# Replacements in an antibody Fv against a CSD domain-containing protein

The target is a CSD domain-containing protein from Sphingomonadales.

Target sequence: MSHFGKIKWYNSGKGSGTILPEEGGDALPFRKSDLQQEGQEPKSDQRYSYETSEVDGGKKRAVNLRQQGESQTVEEQARAQQG

Starting Fv, numbered sequentially along each chain: VH: QVQLVQSGAEVKKPGASVKVSCKASGYTFTDDFMHWVRQAPGQGLEWMGYINPKDGKTKYAQNFQDRVTMTRDTSISTAYMELSRLRSDDTAVYYCARDDDDLALSSPAYWGQGTTVTVSS VL: DIVMSQSPSSLSASVGDRVTITCKSSQSLLSKNDLSFIYAWYQQKPGKSPKLLIYWASFRASGVPDRFSGSGSGTDFTLTISSLQPEDFATYYCQQDYDTSTFGQGTKLEIK

Predicted complex (target, then binder):
């Protein structure tokens, strides 16, 4: 089941970070290996889709992270096409 | 079973270098970061740095930045730590320890048996 | 550099006691809601390698008895042993592991 969240922080050297679910709740940890897009380094406040995986003791982490495109309103997209 | 097996004890003179090896088995070597931590006799744990075995990139503690080199050979699943310009206060047990990517854990999780390095005149 | 200040440096206790070891980082590394994911506790017995006890500040590693618990947030976190057993006499270290890593100086827990 896919969820959406925003990156809280990511350390590119260590390859670890957390994502804050849009639905609320605690931030979920993830590693570089969970990023689906090669070469993409998450930055704070970027929106990602993710899935949850249960780890030892019922703890949850984020997996299969994929960056969502920047938000565009329908008006912004239509104006760009006209201009 | 995950195992980290380190090279044997070393006796060195001041000014020399030492290179400790850490051979990994029981997991995919490139999946987890490898940390190096030392412990002088009667003292606490001192983190030295890590290496990402997948790409060879490293991060070193400030105190060791100019004397330590961490490398790996992925063909034999082995990590190395070399410390140069040894001093008597480098006498310690040196540990390798891997993290656990499956748990999203970046801290040292599984430790080698340690390698005693003695630096004496 | 982040300093991990661990207290007490040593503690004498009896079997069955409840003990608490405290660790404090010199500064917050992350936003308030993220700091727990970089904190760990280790147990080390003489002549042995350290053993991971607690990760993510409060989660027991596999095989760790439930008398061990971790808690805290921000810059302050604790390890509690609810009923001390003979095998728990050891040295305990806290650790932060965000970018570079640092360990606390250790707490030696001795039999009284």
């Amino acid at each position: 089941m896919s969820h959406f969240g925003k990156i809280k922080w990511y350390n590119s050297g260590k390859g670890s970070g957390t994502i804050l679910p849009e639905e609320g709740g605690d931030a979920l940890p993830f590693r570089k290996s969970d990023l689906q897009q090669e070469g993409q380094e998450p930055k704070s406040d970027q929106r990602y889709s993710y899935e949850t995986s249960e780890v030892d003791g019922g703890k949850k982490r984020a997996v299969n992270l994929r960056q969502q495109g920047e938000s565009q309103t329908v008006e912004e997209q239509a104006r760009a096409q006209q201009g | 079973q995950v195992q980290l097996v380190q090279s044997g004890a070393e006796v060195k003179k001041p000014g020399a270098s030492v290179k400790v090896s850490c051979k990994a088995s029981g997991y995919t070597f490139t999946d987890d970061f490898m940390h190096w931590v030392r412990q002088a006799p009667g003292q606490g744990l001192e983190w030295m740095g890590y290496i990402n075995p997948k790409d060879g990139k490293t991060k070193y503690a400030q105190n060791f930045q100019d004397r330590v080199t961490m490398t790996r050979d992925t063909s034999i699943s082995t990590a190395y730590m070399e410390l140069s310009r040894l001093r008597s206060d480098d006498t310690a047990v040196y540990y390798c320890a891997r993290d656990d990517d499956d748990l999203a854990l970046s801290s040292p999780a599984y430790w080698g048996q340690g390698t005693t390095v003695t630096v004496s005149s | 550099d982040i300093v991990m200040s661990q207290s007490p440096s040593s503690l004498s206790a009896s079997v069955g006691d409840r003990v608490t070891i405290t660790c404090k980082s010199s500064q917050s590394l992350l936003s308030k809601n993220d700091l727990s994911f970089i904190y760990a506790w280790y147990q080390q017995k003489p002549g042995k390698s350290p053993k991971l006890l607690i990760y993510w500040a409060s989660f027991r590693a596999s095989g760790v008895p439930d008398r061990f618990s971790g808690s805290g947030s921000g810059t302050d976190f604790t390890l509690t042993i609810s009923s001390l057993q003979p095998e728990d006499f050891a040295t305990y270290y806290c650790q932060q592991d965000y970018d570079t890593s640092t360990f606390g100086q250790g707490t030696k827990l001795e039999i009284k």

However plausible they seem, all structures and binding outcomes here are computed rather than measured.

## VH S106L, VL L30S and VL Y98G

Do VH S106L, VL L30S and VL Y98G together help or hurt?

Result: They hurt predicted binding, and the starting design remains the running best. Originally, VH S106 rests against target K14, VL L30 and Y98 lie against target W9, and the VL Y98 backbone hydrogen-bonds to target N11. The candidate cannot be placed reliably on the target. Stripping two large side chains from around the tryptophan may be costly, but no single replacement can be blamed.

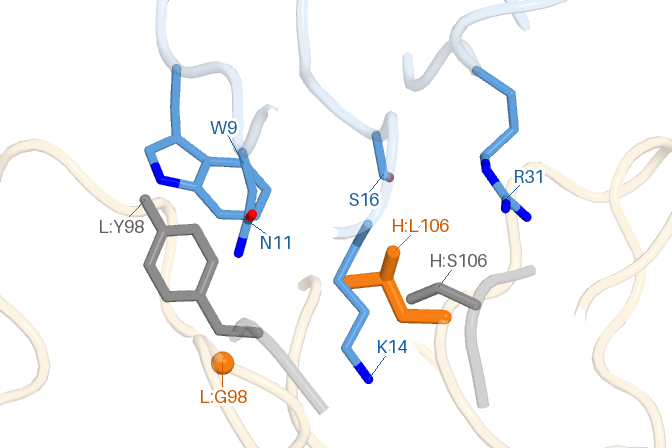
VH S106L and VL Y98G near target W9, N11 and K14, with old side chains gray, new ones orange and target residues blue. Here and below, any dashes link polar atoms that lie close in one sampled model; the description keeps to bonds found in a majority of the models.

## VL D99N

How does VL D99N alter the way the binder recognises the target?

Result: Predicted recognition worsens. VL D99, in CDR-L3, hydrogen-bonds to target N11. Asparagine keeps the size but loses the charge and trades an acceptor oxygen for a donor group. That may weaken the bond, though there is no dependable structure to confirm it.

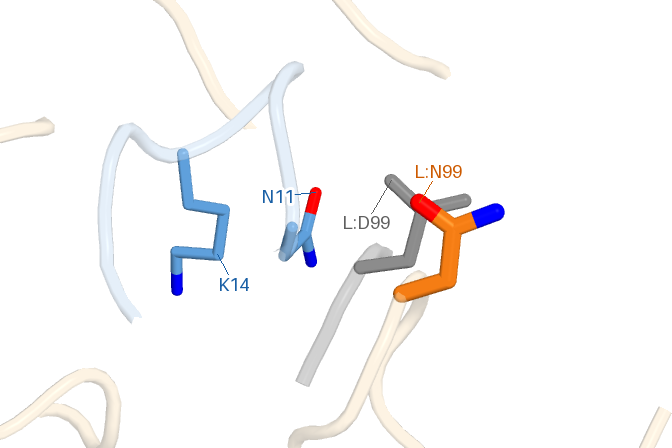
VL D99N beside target N11 and K14.

## VL K32L

Is the VL K32L candidate going to bind the target worse?

Result: No, it is predicted to bind better, and it becomes the running best. Neither lysine nor leucine keeps up a contact with the target from this CDR-L1 position, so the contacts do not explain the gain.

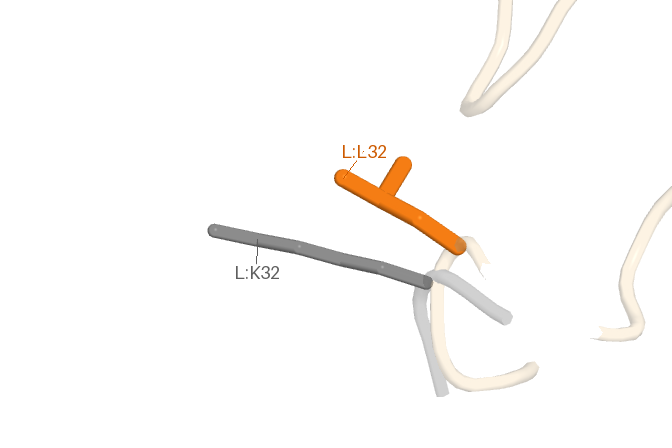
VL K32L, with no target residue near enough to draw.

## VH F33Q

Should the VH F33Q candidate bind the target worse than the running best?

Result: Yes, its computed binding is worse. VH F33, in CDR-H1, leans on target K14. Glutamine keeps that contact and adds hydrogen bonds to the backbone of target G13 and K14. An aromatic face probably suits the lysine's hydrocarbon stem better, and new hydrogen bonds may merely replace those made with water.

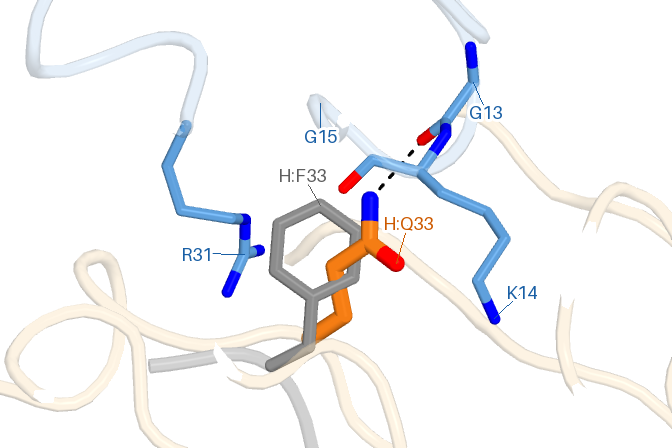
VH F33Q with target G13, K14, G15 and R31.

## VH Y50H

Does VH Y50H leave the Fv binding better or worse than the running best?

Result: Worse, by prediction. VH Y50, in CDR-H2, lies against target K14 and hydrogen-bonds to its backbone. Histidine still meets the lysine but bonds to the backbone of target G13 instead. Its smaller, more polar ring may cover the lysine less well.

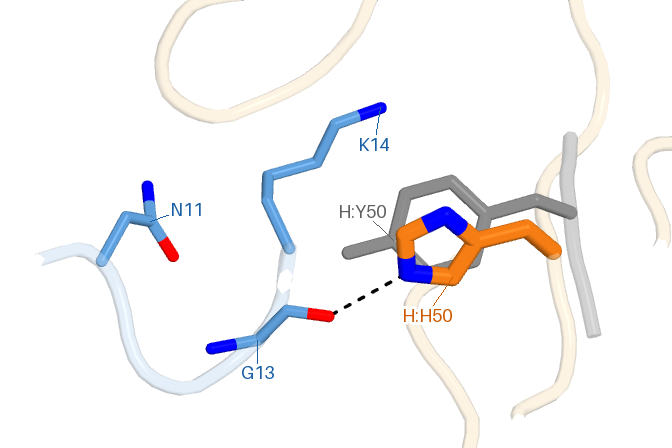
VH Y50H near target N11, G13 and K14.

## VH Y50Q

Does VH Y50Q help or hurt?

Result: It hurts modelled binding. Glutamine stays against target K14, exchanging tyrosine's backbone bond there for hydrogen bonds to the lysine itself and the target G13 backbone. Taken with histidine, this suggests that the large aromatic ring is worth more than extra polar contacts.

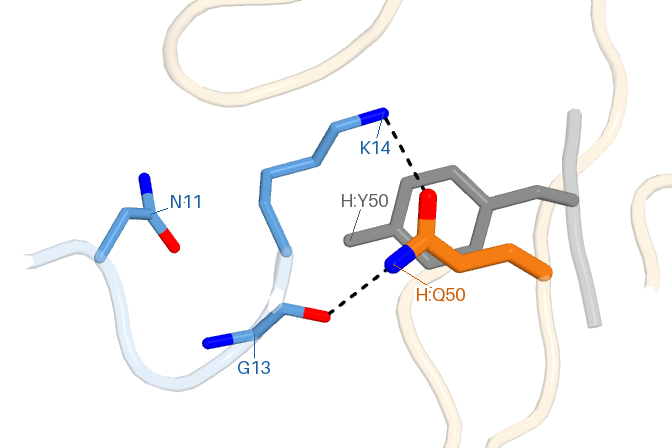
VH Y50Q near target N11, G13 and K14.

## VH L103W

How does VH L103W alter recognition of the target?

Result: Predicted recognition worsens sharply. VH L103, in CDR-H3, sits against target V55 and D56, whereas tryptophan only grazes target R31. VH D99 and D101 both lose their salt bridges to that arginine, and VH D101 also stops resting against it, though it gains a backbone hydrogen bond there. The bulky ring seems to disturb the loop's charge pairing.

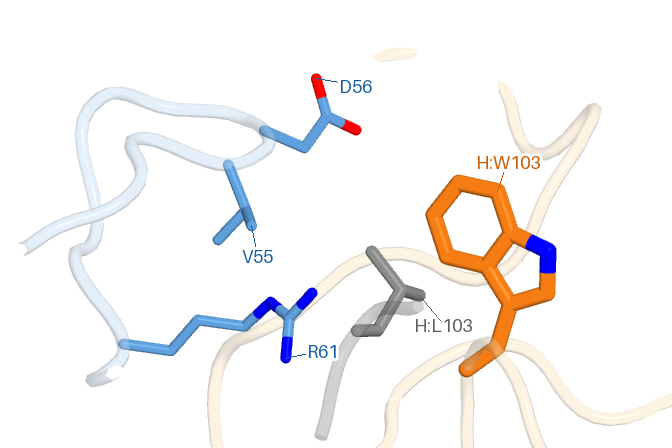
VH L103W with target V55, D56 and R61.

## VH F33L, VH D102E and VL F59Y

Is the candidate with VH F33L, VH D102E and VL F59Y going to bind worse?

Result: Yes, it is expected to bind worse. VH L33 still meets target K14, and VH E102 keeps the backbone hydrogen bond to target R61. In CDR-L2, VL F59 touches target D56, G57 and K59, while tyrosine retains only the lysine. Elsewhere, VH A104 loses target R61, and the VL Y98 backbone gains a hydrogen bond to target K14. Thinner packing may be responsible, but the replacements' effects cannot be separated.

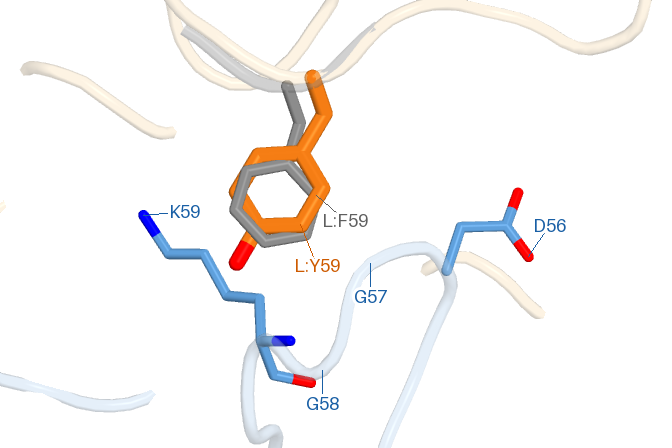
VL F59Y beside target D56, G57, G58 and K59.

## VL D99S

Should VL D99S make binding worse than that of the running best?

Result: Yes, predicted binding is far worse, and no trustworthy bound arrangement emerges. Serine may be too short to reproduce aspartate's hydrogen bond to target N11. Since asparagine also falls short, the carboxylate itself appears to matter.

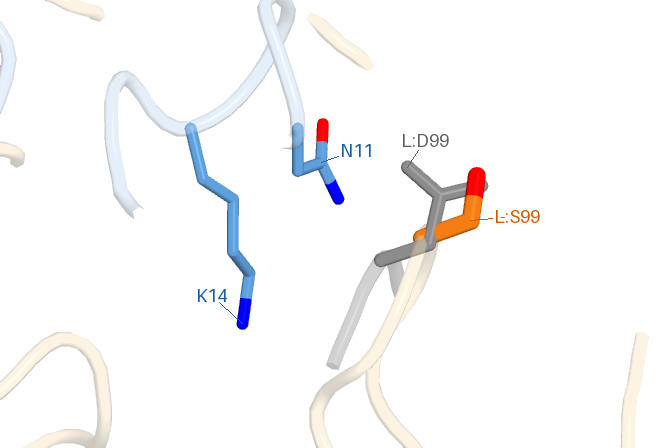
VL D99S beside target N11 and K14.

## VH Y50G, VL D34L and VL W56L

Do VH Y50G, VL D34L and VL W56L leave binding better or worse?

Result: Far worse, as computed. In the running best, VH Y50 holds target K14, and VL W56 covers target P29, V55 and K59. VL D34 sits against target K8 and W9 and hydrogen-bonds to target W9 and T18. The candidate's position is uncertain, but losing two aromatic rings and a carboxylate plausibly weakens several patches at once.

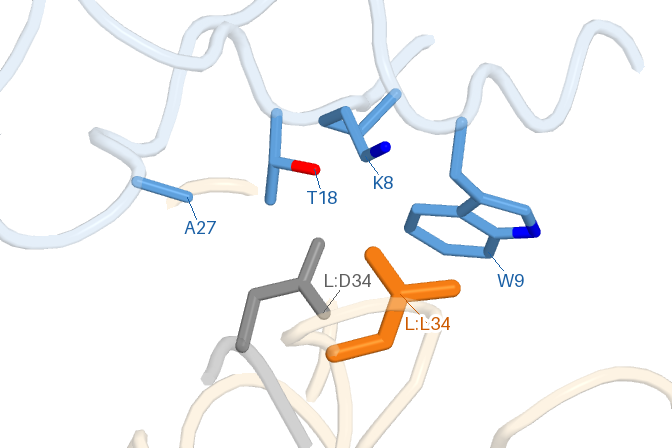
VL D34L with target K8, W9, T18 and A27.

## VL D97W

Does VL D97W help or hurt?

Result: It hurts predicted binding greatly. VL D97, in CDR-L3, makes a salt bridge and a backbone hydrogen bond with target K14. Tryptophan cannot pair with the charge and may crowd the site, an inference from chemistry because the candidate has no reliable placement.

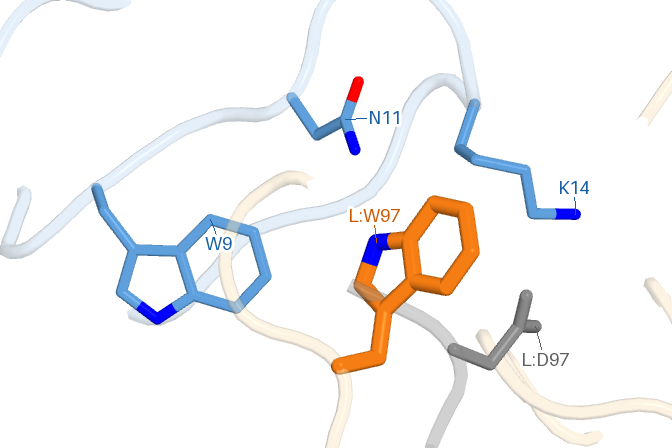
VL D97W near target W9, N11 and K14.

## VH A104E

How does VH A104E change the way the Fv recognises the target?

Result: Modelled recognition becomes much worse. The methyl group of VH A104, in CDR-H3, nestles against target P29 and R61. Glutamate yields no convincing complex. Despite the nearby arginine, the space is probably too tight for a long, charged side chain.

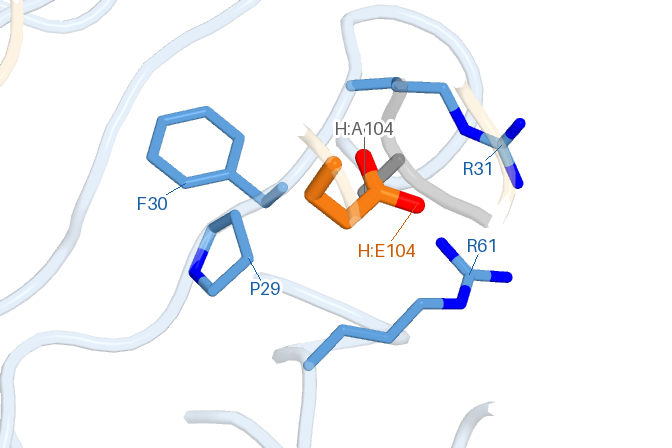
VH A104E among target P29, F30, R31 and R61.

## VL D34T

Is the VL D34T candidate going to bind the target worse?

Result: Yes, the prediction is worse. Aspartate at this CDR-L1 position contacts target K8 and W9 and hydrogen-bonds to target W9 and T18. Threonine merely brushes those residues and target A27. Its neutral, branched side chain apparently lacks the reach or charge to engage them.

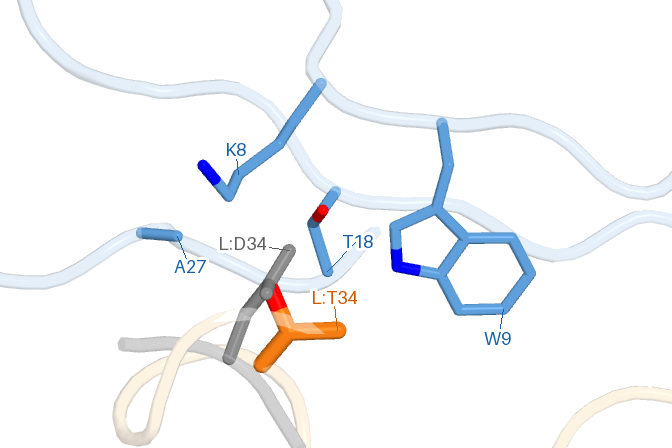
VL D34T with target K8, W9, T18 and A27.

## VL F59W

Should the VL F59W candidate bind worse than the running best?

Result: No, it is predicted to bind better, and VL F59W joins VL K32L in the running best. Phenylalanine lies along target D56, G57 and K59, while tryptophan settles against target V55 and K59. Nearby, VL Y55 gains contact with target D56 and VL W56 loses target K59. The broader ring may help by covering the hydrophobic valine as well as the lysine's stem.

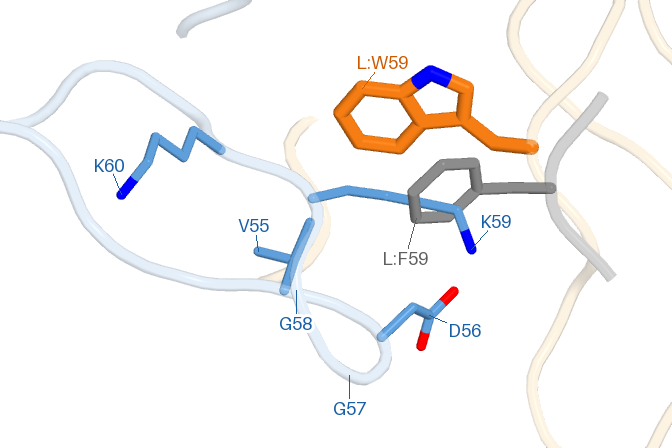
VL F59W alongside target V55 through K60.

## VH A104D, VL D34V and VL D97Y

Do VH A104D, VL D34V and VL D97Y leave binding better or worse than the running best?

Result: Predicted binding is far worse. In the running best, VH A104 fits against target P29, F30 and R61, VL D34 now forms a salt bridge with target K8, and VL D97 pairs with target K14. The candidate cannot be positioned with confidence. It puts charge into a snug site and removes two salt-bridging groups, any of which could contribute.

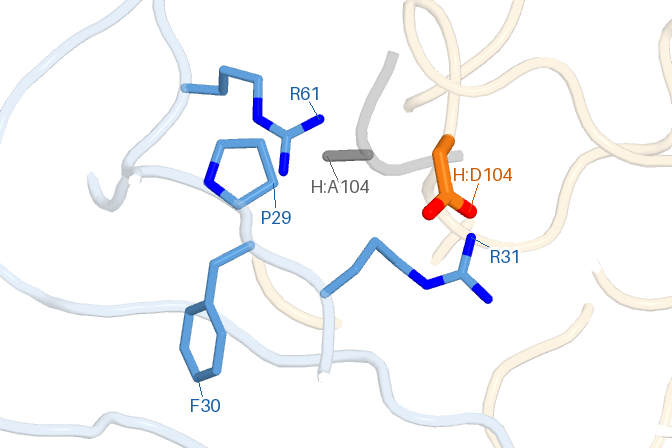
VH A104D near target P29, F30, R31 and R61, with the candidate laid onto the earlier design's pose.

## VH L103R, VL N33F and VL A61L

Do VH L103R, VL N33F and VL A61L together help or hurt?

Result: They help predicted binding, and all three enter the running best. VH L103 touches target V55, whereas arginine lies against target D56 and forms a salt bridge with it. VL N33 only skims target K8, while phenylalanine rests on target W9. VL position 61 scarcely reaches target D56 before or after, but the neighbouring VL S62 backbone gains a hydrogen bond to it. Both the charge pair and the aromatic contact are plausible contributors, though neither is tested alone.

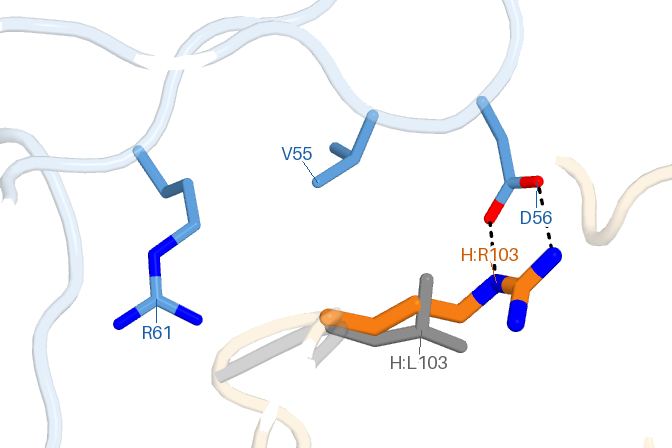
VH L103R with target V55, D56 and R61.

## VH S106T

How does VH S106T alter recognition of the target?

Result: Predicted recognition is about unchanged, so the running best keeps serine. This CDR-H3 serine lightly touches target K14, S16 and R31. Threonine, with its extra methyl group, sits more closely against target K14 and R31, but brings no evident benefit.

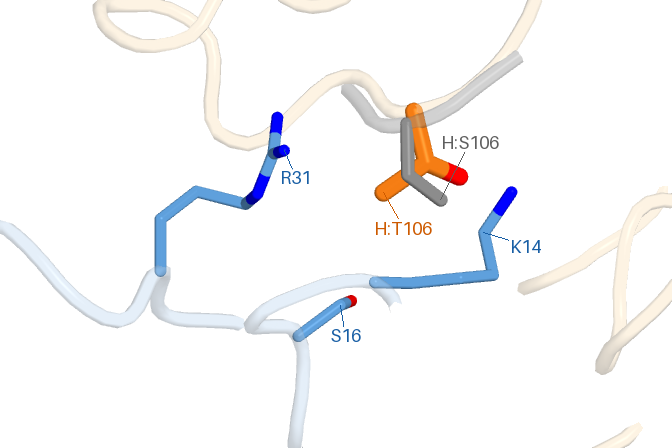
VH S106T near target K14, S16 and R31.

## The overall best design

The overall best carries VH L103R with VL K32L, N33F, F59W and A61L. It is predicted to bind far better than the starting design, and its interface is modelled with confidence.

Final sequence: VH: QVQLVQSGAEVKKPGASVKVSCKASGYTFTDDFMHWVRQAPGQGLEWMGYINPKDGKTKYAQNFQDRVTMTRDTSISTAYMELSRLRSDDTAVYYCARDDDDRALSSPAYWGQGTTVTVSS VL: DIVMSQSPSSLSASVGDRVTITCKSSQSLLSLFDLSFIYAWYQQKPGKSPKLLIYWASWRLSGVPDRFSGSGSGTDFTLTISSLQPEDFATYYCQQDYDTSTFGQGTKLEIK

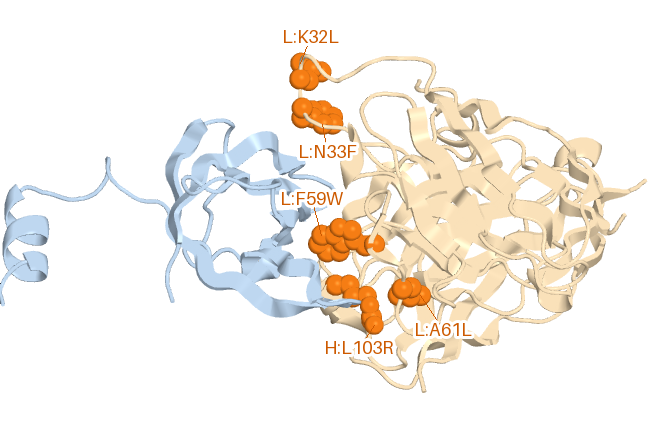
The whole final complex, with the target pale blue, the binder pale orange and side chains that differ from the start as orange spheres.

## What this target wants from a binder

The predictions favor aspartates facing the target's basic and polar groups: VL D97 at target K14, VH D99 and D101 at target R31, VL D34 at target K8, and VL D99 at target N11. Opposite the acidic target D56, arginine at VH 103 appears suitable, though its support comes from a combined replacement.

They also favor aromatic rings over lysine stems and hydrophobic surfaces: VH F33 and Y50 against target K14, and tryptophan at VL 59 against target P29, V55 and K59. In the final model, VL F33, I38 and W56 surround target W9. CDR-H3 adds backbone hydrogen bonds to target R31 and R61, with a small alanine at VH 104 fitting against target P29, F30 and R61.

The predictions argue against neutralising the VL aspartates at 34, 97 and 99, exchanging VH F33 or Y50 for smaller polar side chains, placing tryptophan at VH 103, or putting an acidic residue at VH 104. Extra hydrogen bonds or closer contact alone do not ensure better predicted binding.